# Mutations in a minibinder against a bacterial DUF3574 domain-containing protein

Target sequence: MKQEKQIKELKGLFPLSHNIKIYIPSTFDINQKISTKKYVKKTLSVFSKQFGGATSYQAKGAWTSANKGLIVENITIVESFATTKQVKRSMQAILQYAIELKKELKQEAISLEYNNKLYFI

Starting binder: MRVEDFGNVLVFRNRSPDGRSYRIHVDARDDEEAESIFESVLEFAESRNIHSLLVSLIPGENGRGREAAVVDIFLMSEEDVDALLAFLRRRR

All structures and binding outcomes here are predictions, with no affinity measurements behind them.

## S21A + R64A

Binder S21, on strand 3, hydrogen-bonded to the backbone of target L118, while loop residue R64 had no stable target contact. The mutant was predicted to bind more weakly than the starting design. Neither alanine engaged the target, although binder L42 gained contact with target V72. Loss of the serine hydroxyl may have contributed, but the mutations were not separated.

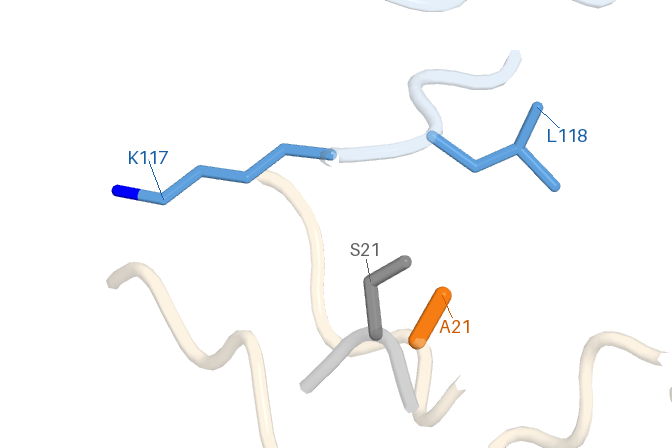
S21A near target K117 and L118, with the old side chain gray, the new one orange and target residues blue. In every panel, a dashed line is a polar contact in that particular model; the text follows the consensus of the predictions, so the two can differ.

## L57E

Binder L57, on strand 4, lay against target K60 and paired with its backbone. The prediction was essentially unchanged, and the starting design was kept. Glutamate preserved both interactions and added a salt bridge to K60, while binder M76 reached target L118. The cost of desolvating the charges may have offset their attraction.

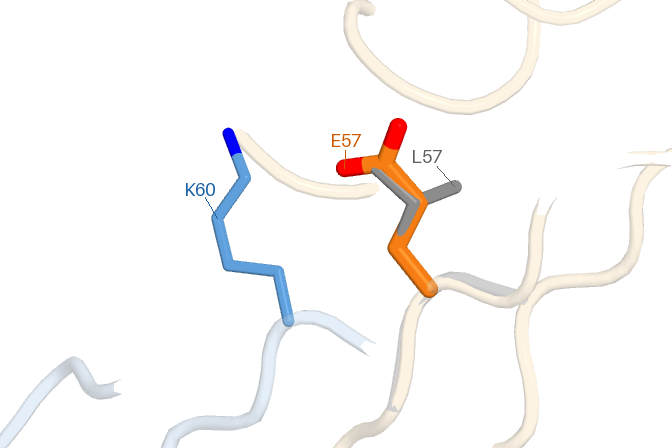
L57E beside target K60.

## N14T + L42F + L54K

Binder N14 (strand 2) touched target K117, L42 (helix 1) touched target L70, and L54 (strand 4) met target Y23, W63 and L118. This mutant scored far below the starting design. No reliable complex was modelled, leaving the responsible mutation unidentified.

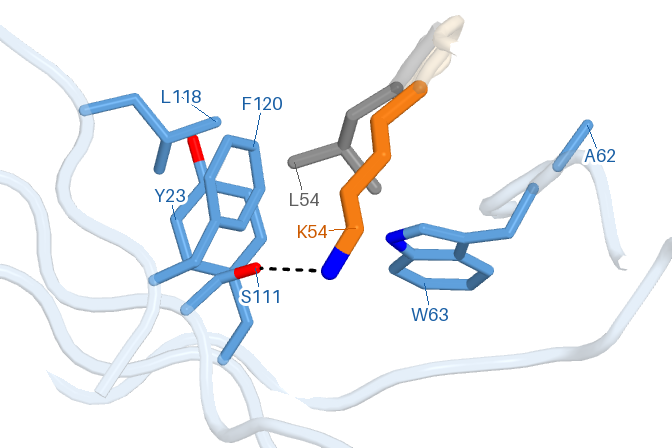
L54K among target Y23, A62, W63, S111, L118 and F120.

## E46D + N62S + F74L

Binder E46 (helix 1) rested on target L70, and F74 (strand 5) on target E113 and L118; loop residue N62 made no lasting contact. Predicted binding was much weaker than for the starting design. The binding mode was uncertain, though shortening two contacting side chains could have loosened the packing.

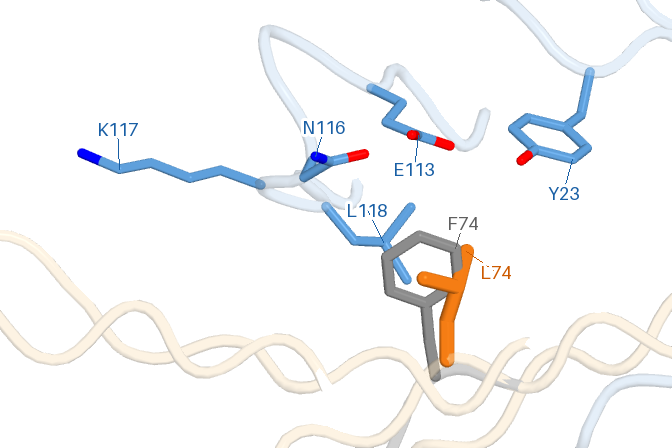
F74L with target Y23, E113, N116, K117 and L118.

## F12T

Binder F12, on strand 2, packed against target N116. The mutant came out level with the starting design in the prediction and was not kept. Threonine only grazed N116, and binder L42 gained contact with target V72. The aromatic ring apparently contributed little.

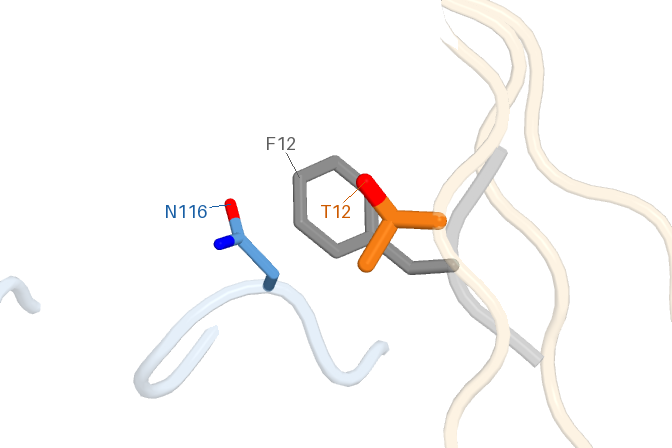
F12T beside target N116.

## I58L + F74K

Binder I58, on strand 4, contacted target Y57, and F74 covered target E113 and L118. The pair fell far behind the starting design in the prediction. No dependable pose emerged. A second poor result involving F74 suggested that its ring mattered, although neither mutant isolated it.

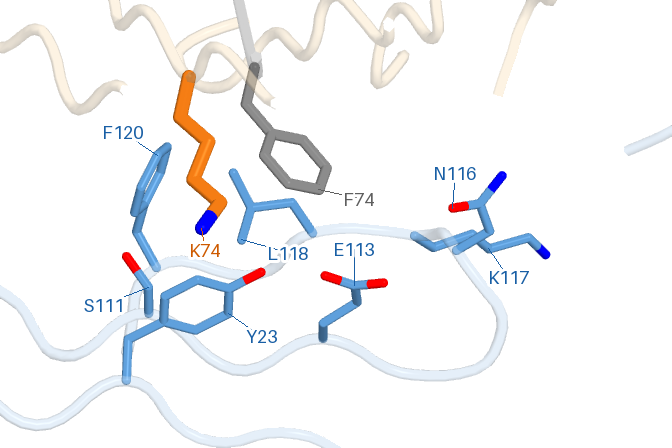
F74K with target Y23, S111, E113, N116, K117, L118 and F120.

## F12R

Arginine replaced binder F12, which had lain against target N116. The mutant scored about the same as the starting design, which was retained. R12 formed no steady target contact, again suggesting that this position was dispensable.

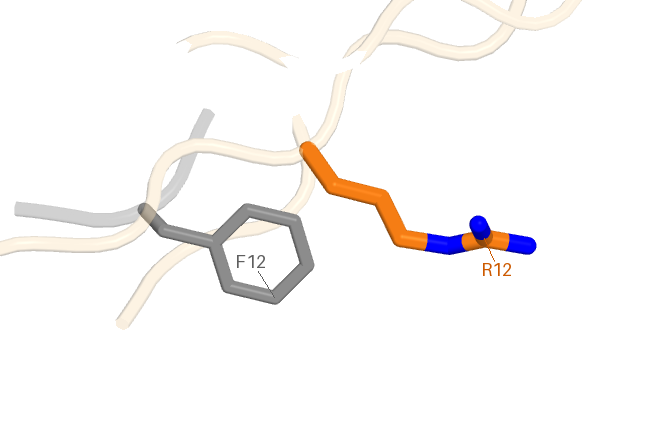
F12R, with the old binder superimposed on the new pose and no target residue close enough to draw.

## L42H

Binder L42 made a nonpolar contact from helix 1 to target L70. Histidine was predicted to bind much more weakly than the starting leucine. The complex could not be modelled with confidence. A rigid, polar ring probably suited this hydrophobic spot poorly, or disturbed the helix's own packing.

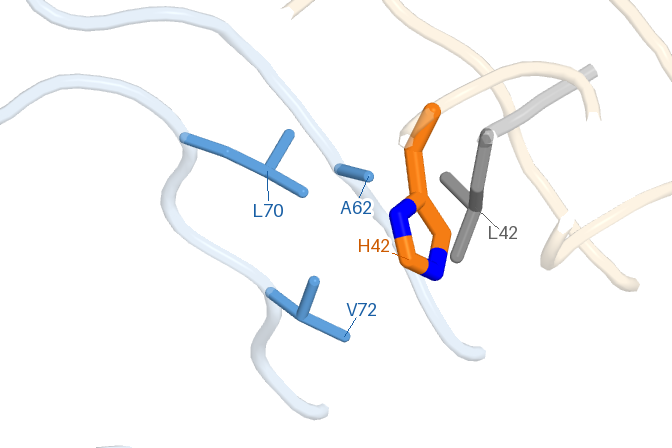
L42H near target A62, L70 and V72.

## S21P + F38V + L54I

Binder S21 bonded to the target L118 backbone, F38 (helix 1) lay over target K60 and G61, and L54 contacted target Y23, W63 and L118. The mutant scored far below the starting design. Without a trustworthy pose, the cause remained open: proline could have disrupted strand 3, valine removed bulk, and isoleucine altered the shape at position 54.

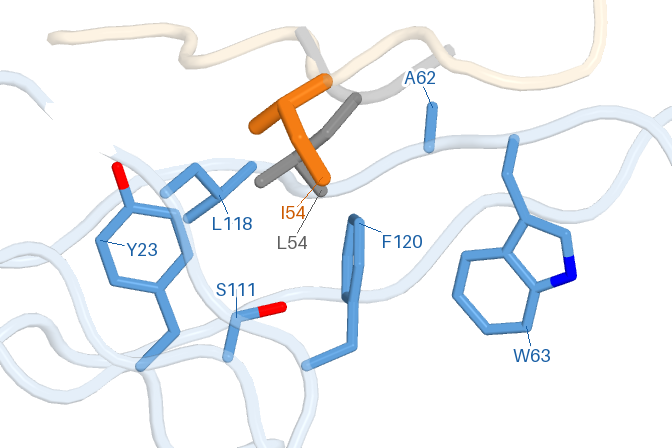
L54I among target Y23, A62, W63, S111, L118 and F120.

## H51P

Binder H51, in a loop, only brushed target T64. Predicted binding hardly changed, so the starting design remained the best so far. Proline likewise brushed T64. Elsewhere, binder M76 reached target L118 and binder S21 lost its hydrogen bond, suggesting that this bond was replaceable.

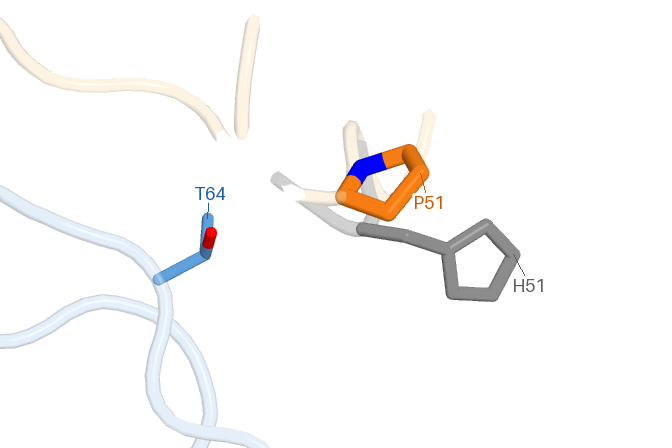
H51P beside target T64.

## S21Y + R23W + E46S

On strand 3, binder S21 bonded to the target L118 backbone, and R23 hydrogen-bonded to target N116 near the like-charged target K21. Binder E46 touched target L70. The prediction placed this mutant far behind the starting design. No convincing complex formed; two large rings may have crowded the interface, but E46S could also have been responsible.

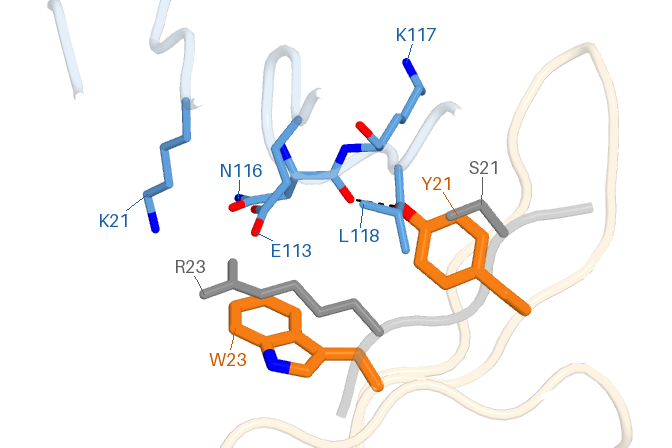
S21Y and R23W with target K21, E113, N116, K117 and L118.

## S21Q + S56T + E67R

Binder S21 bonded to the target L118 backbone, S56 (strand 4) lightly touched target Y23, K60, G61, I75 and I77, and loop residue E67 had no stable contact. The mutant was predicted to bind more tightly and became the best design so far. Q21 kept the hydrogen bond and also packed against L118. T56 still made only light contacts, now including target A59, and R67 made no steady ones. Glutamine's reach and threonine's preference for strands were plausible contributors, though neither was tested alone.

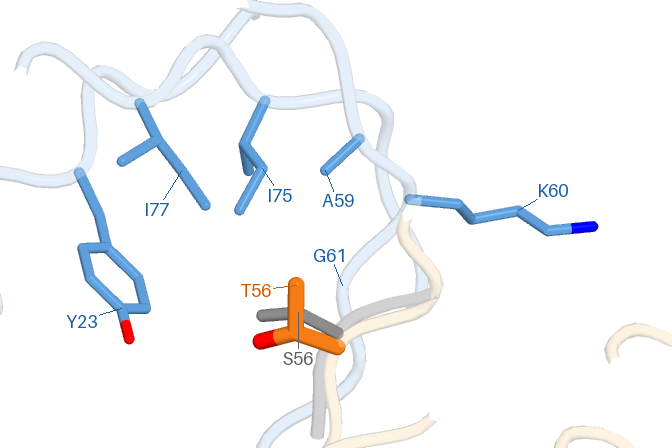
S56T with target Y23, A59, K60, G61, I75 and I77.

## R23K

In the best design so far, binder R23 formed a salt bridge with target E113 and a hydrogen bond with target N116, close to target K21. Lysine came out ahead in the prediction and was carried forward. It preserved both bonds, remained near K21 and added packing against N116. Binder F12 and T56 also gained packing, against target N116 and Y23 respectively. The slimmer cation probably allowed a closer fit.

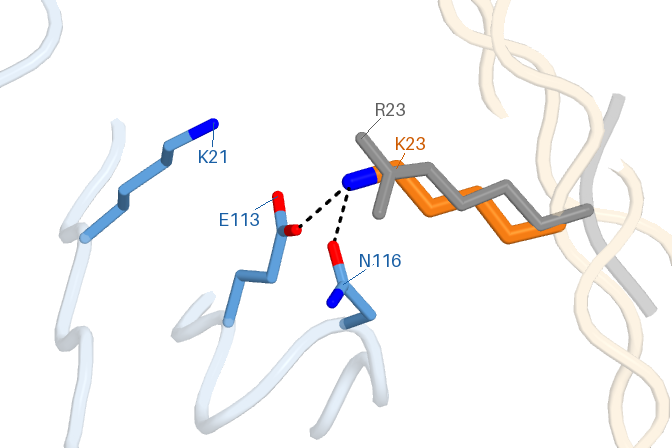
R23K with target K21, E113 and N116.

## F38S + L42Y + L57F

Binder F38 contacted target K60, A62 and V72, L42 touched target L70, and L57 paired with target K60. This combination scored below the best design so far. S38 lost its hold on the target, whereas Y42 touched target A62 and L70, and F57 kept leucine's interactions. The salt bridge from binder E35 to target K60 disappeared, as did binder L54's contacts with target Y23 and W63. Removing the F38 ring may have unsettled the interface, although the other mutations could have contributed.

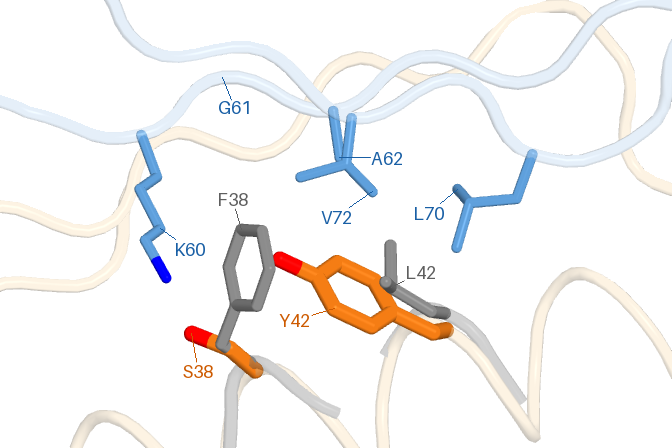
L42Y and F38S with target K60, G61, A62, L70 and V72.

## L42M + L53R + L54K

Binder L42 touched target L70, L53 (strand 4) paired with the target T64 backbone, and L54 met target Y23, W63, L118 and F120. The mutant was predicted to bind about as tightly as the best design so far and was not adopted.

M42 contacted target A62 and L70. R53 hydrogen-bonded to T64 without the backbone pairing, and K54 retained only Y23 and L118. Binder N14 gained a bond to the target N116 backbone, while binder H51, V55 and T56 lost contacts with target T64, A62 and Y23 respectively. Gains may have balanced losses, with lysine's aliphatic stem partly replacing leucine. L54K alone therefore seemed unlikely to explain the earlier N14T + L42F + L54K result.

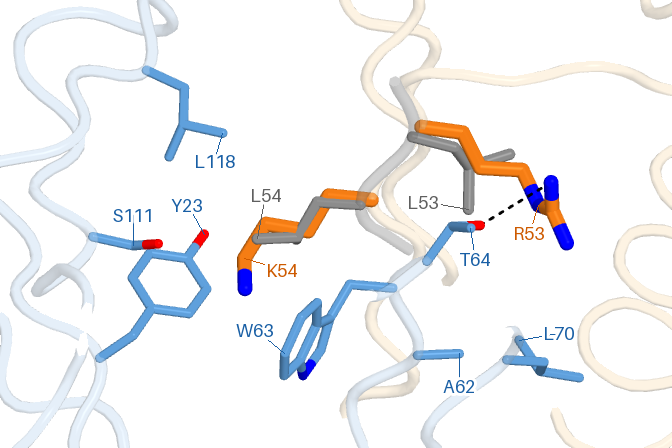
L54K and L53R with target Y23, A62, W63, T64, L70, S111 and L118.

## N14Y + L54F

Binder N14 touched target K117, and L54 lay among target Y23, W63, L118 and F120. The mutant scored above the best design so far and replaced it. Y14 kept the K117 contact, F54 retained leucine's partners and added target S111, and binder M1 reached target N116. Phenylalanine probably filled the aromatic patch better, and tyrosine may have offered lysine a broader surface, but their effects were not separated.

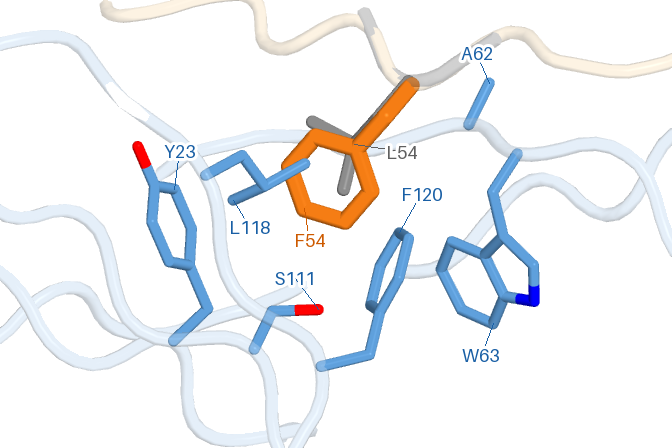
L54F among target Y23, A62, W63, S111, L118 and F120.

## The final design and the target's preferences

The best design overall carried N14Y + S21Q + R23K + L54F + S56T + E67R and was predicted to bind much more tightly than the start, with a confidently modelled interface.

Final binder: MRVEDFGNVLVFRYRSPDGRQYKIHVDARDDEEAESIFESVLEFAESRNIHSLFVTLIPGENGRGRRAAVVDIFLMSEEDVDALLAFLRRRR

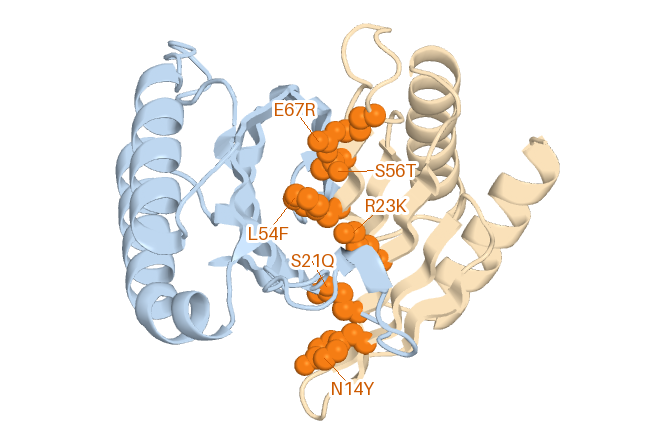
The final complex, with the target pale blue, the binder pale orange and side chains that differ from the start as orange spheres.

The predictions favored a binder strand whose residues 53, 55 and 57 paired with the backbones of target T64, A62 and K60. Beside it, the best design placed phenylalanine at 54 against the target patch of Y23, W63, L118 and F120, with F74 also covering L118 and I58 meeting target Y57 and I77. On helix 1, the predictions favored keeping F38 over target K60, G61, A62 and V72, and a flexible nonpolar residue at 42, leucine or possibly methionine, against target L70.

Along target E113 to L118, the favored binder residues were lysine at 23 for E113 and N116, glutamine at 21 for the L118 backbone and side chain, and tyrosine at 14 for K117. Only the lysine's advantage was isolated. The substitutions tried at binder 12 and 51, and a salt bridge from 57, made little predicted difference.

Histidine at 42 was the clearest thing to avoid. Other rings at 42, replacement of F38, E46 or F74, and proline or bulky aromatics on strand 3 were also disfavored in the predictions, but only in combination with other mutations.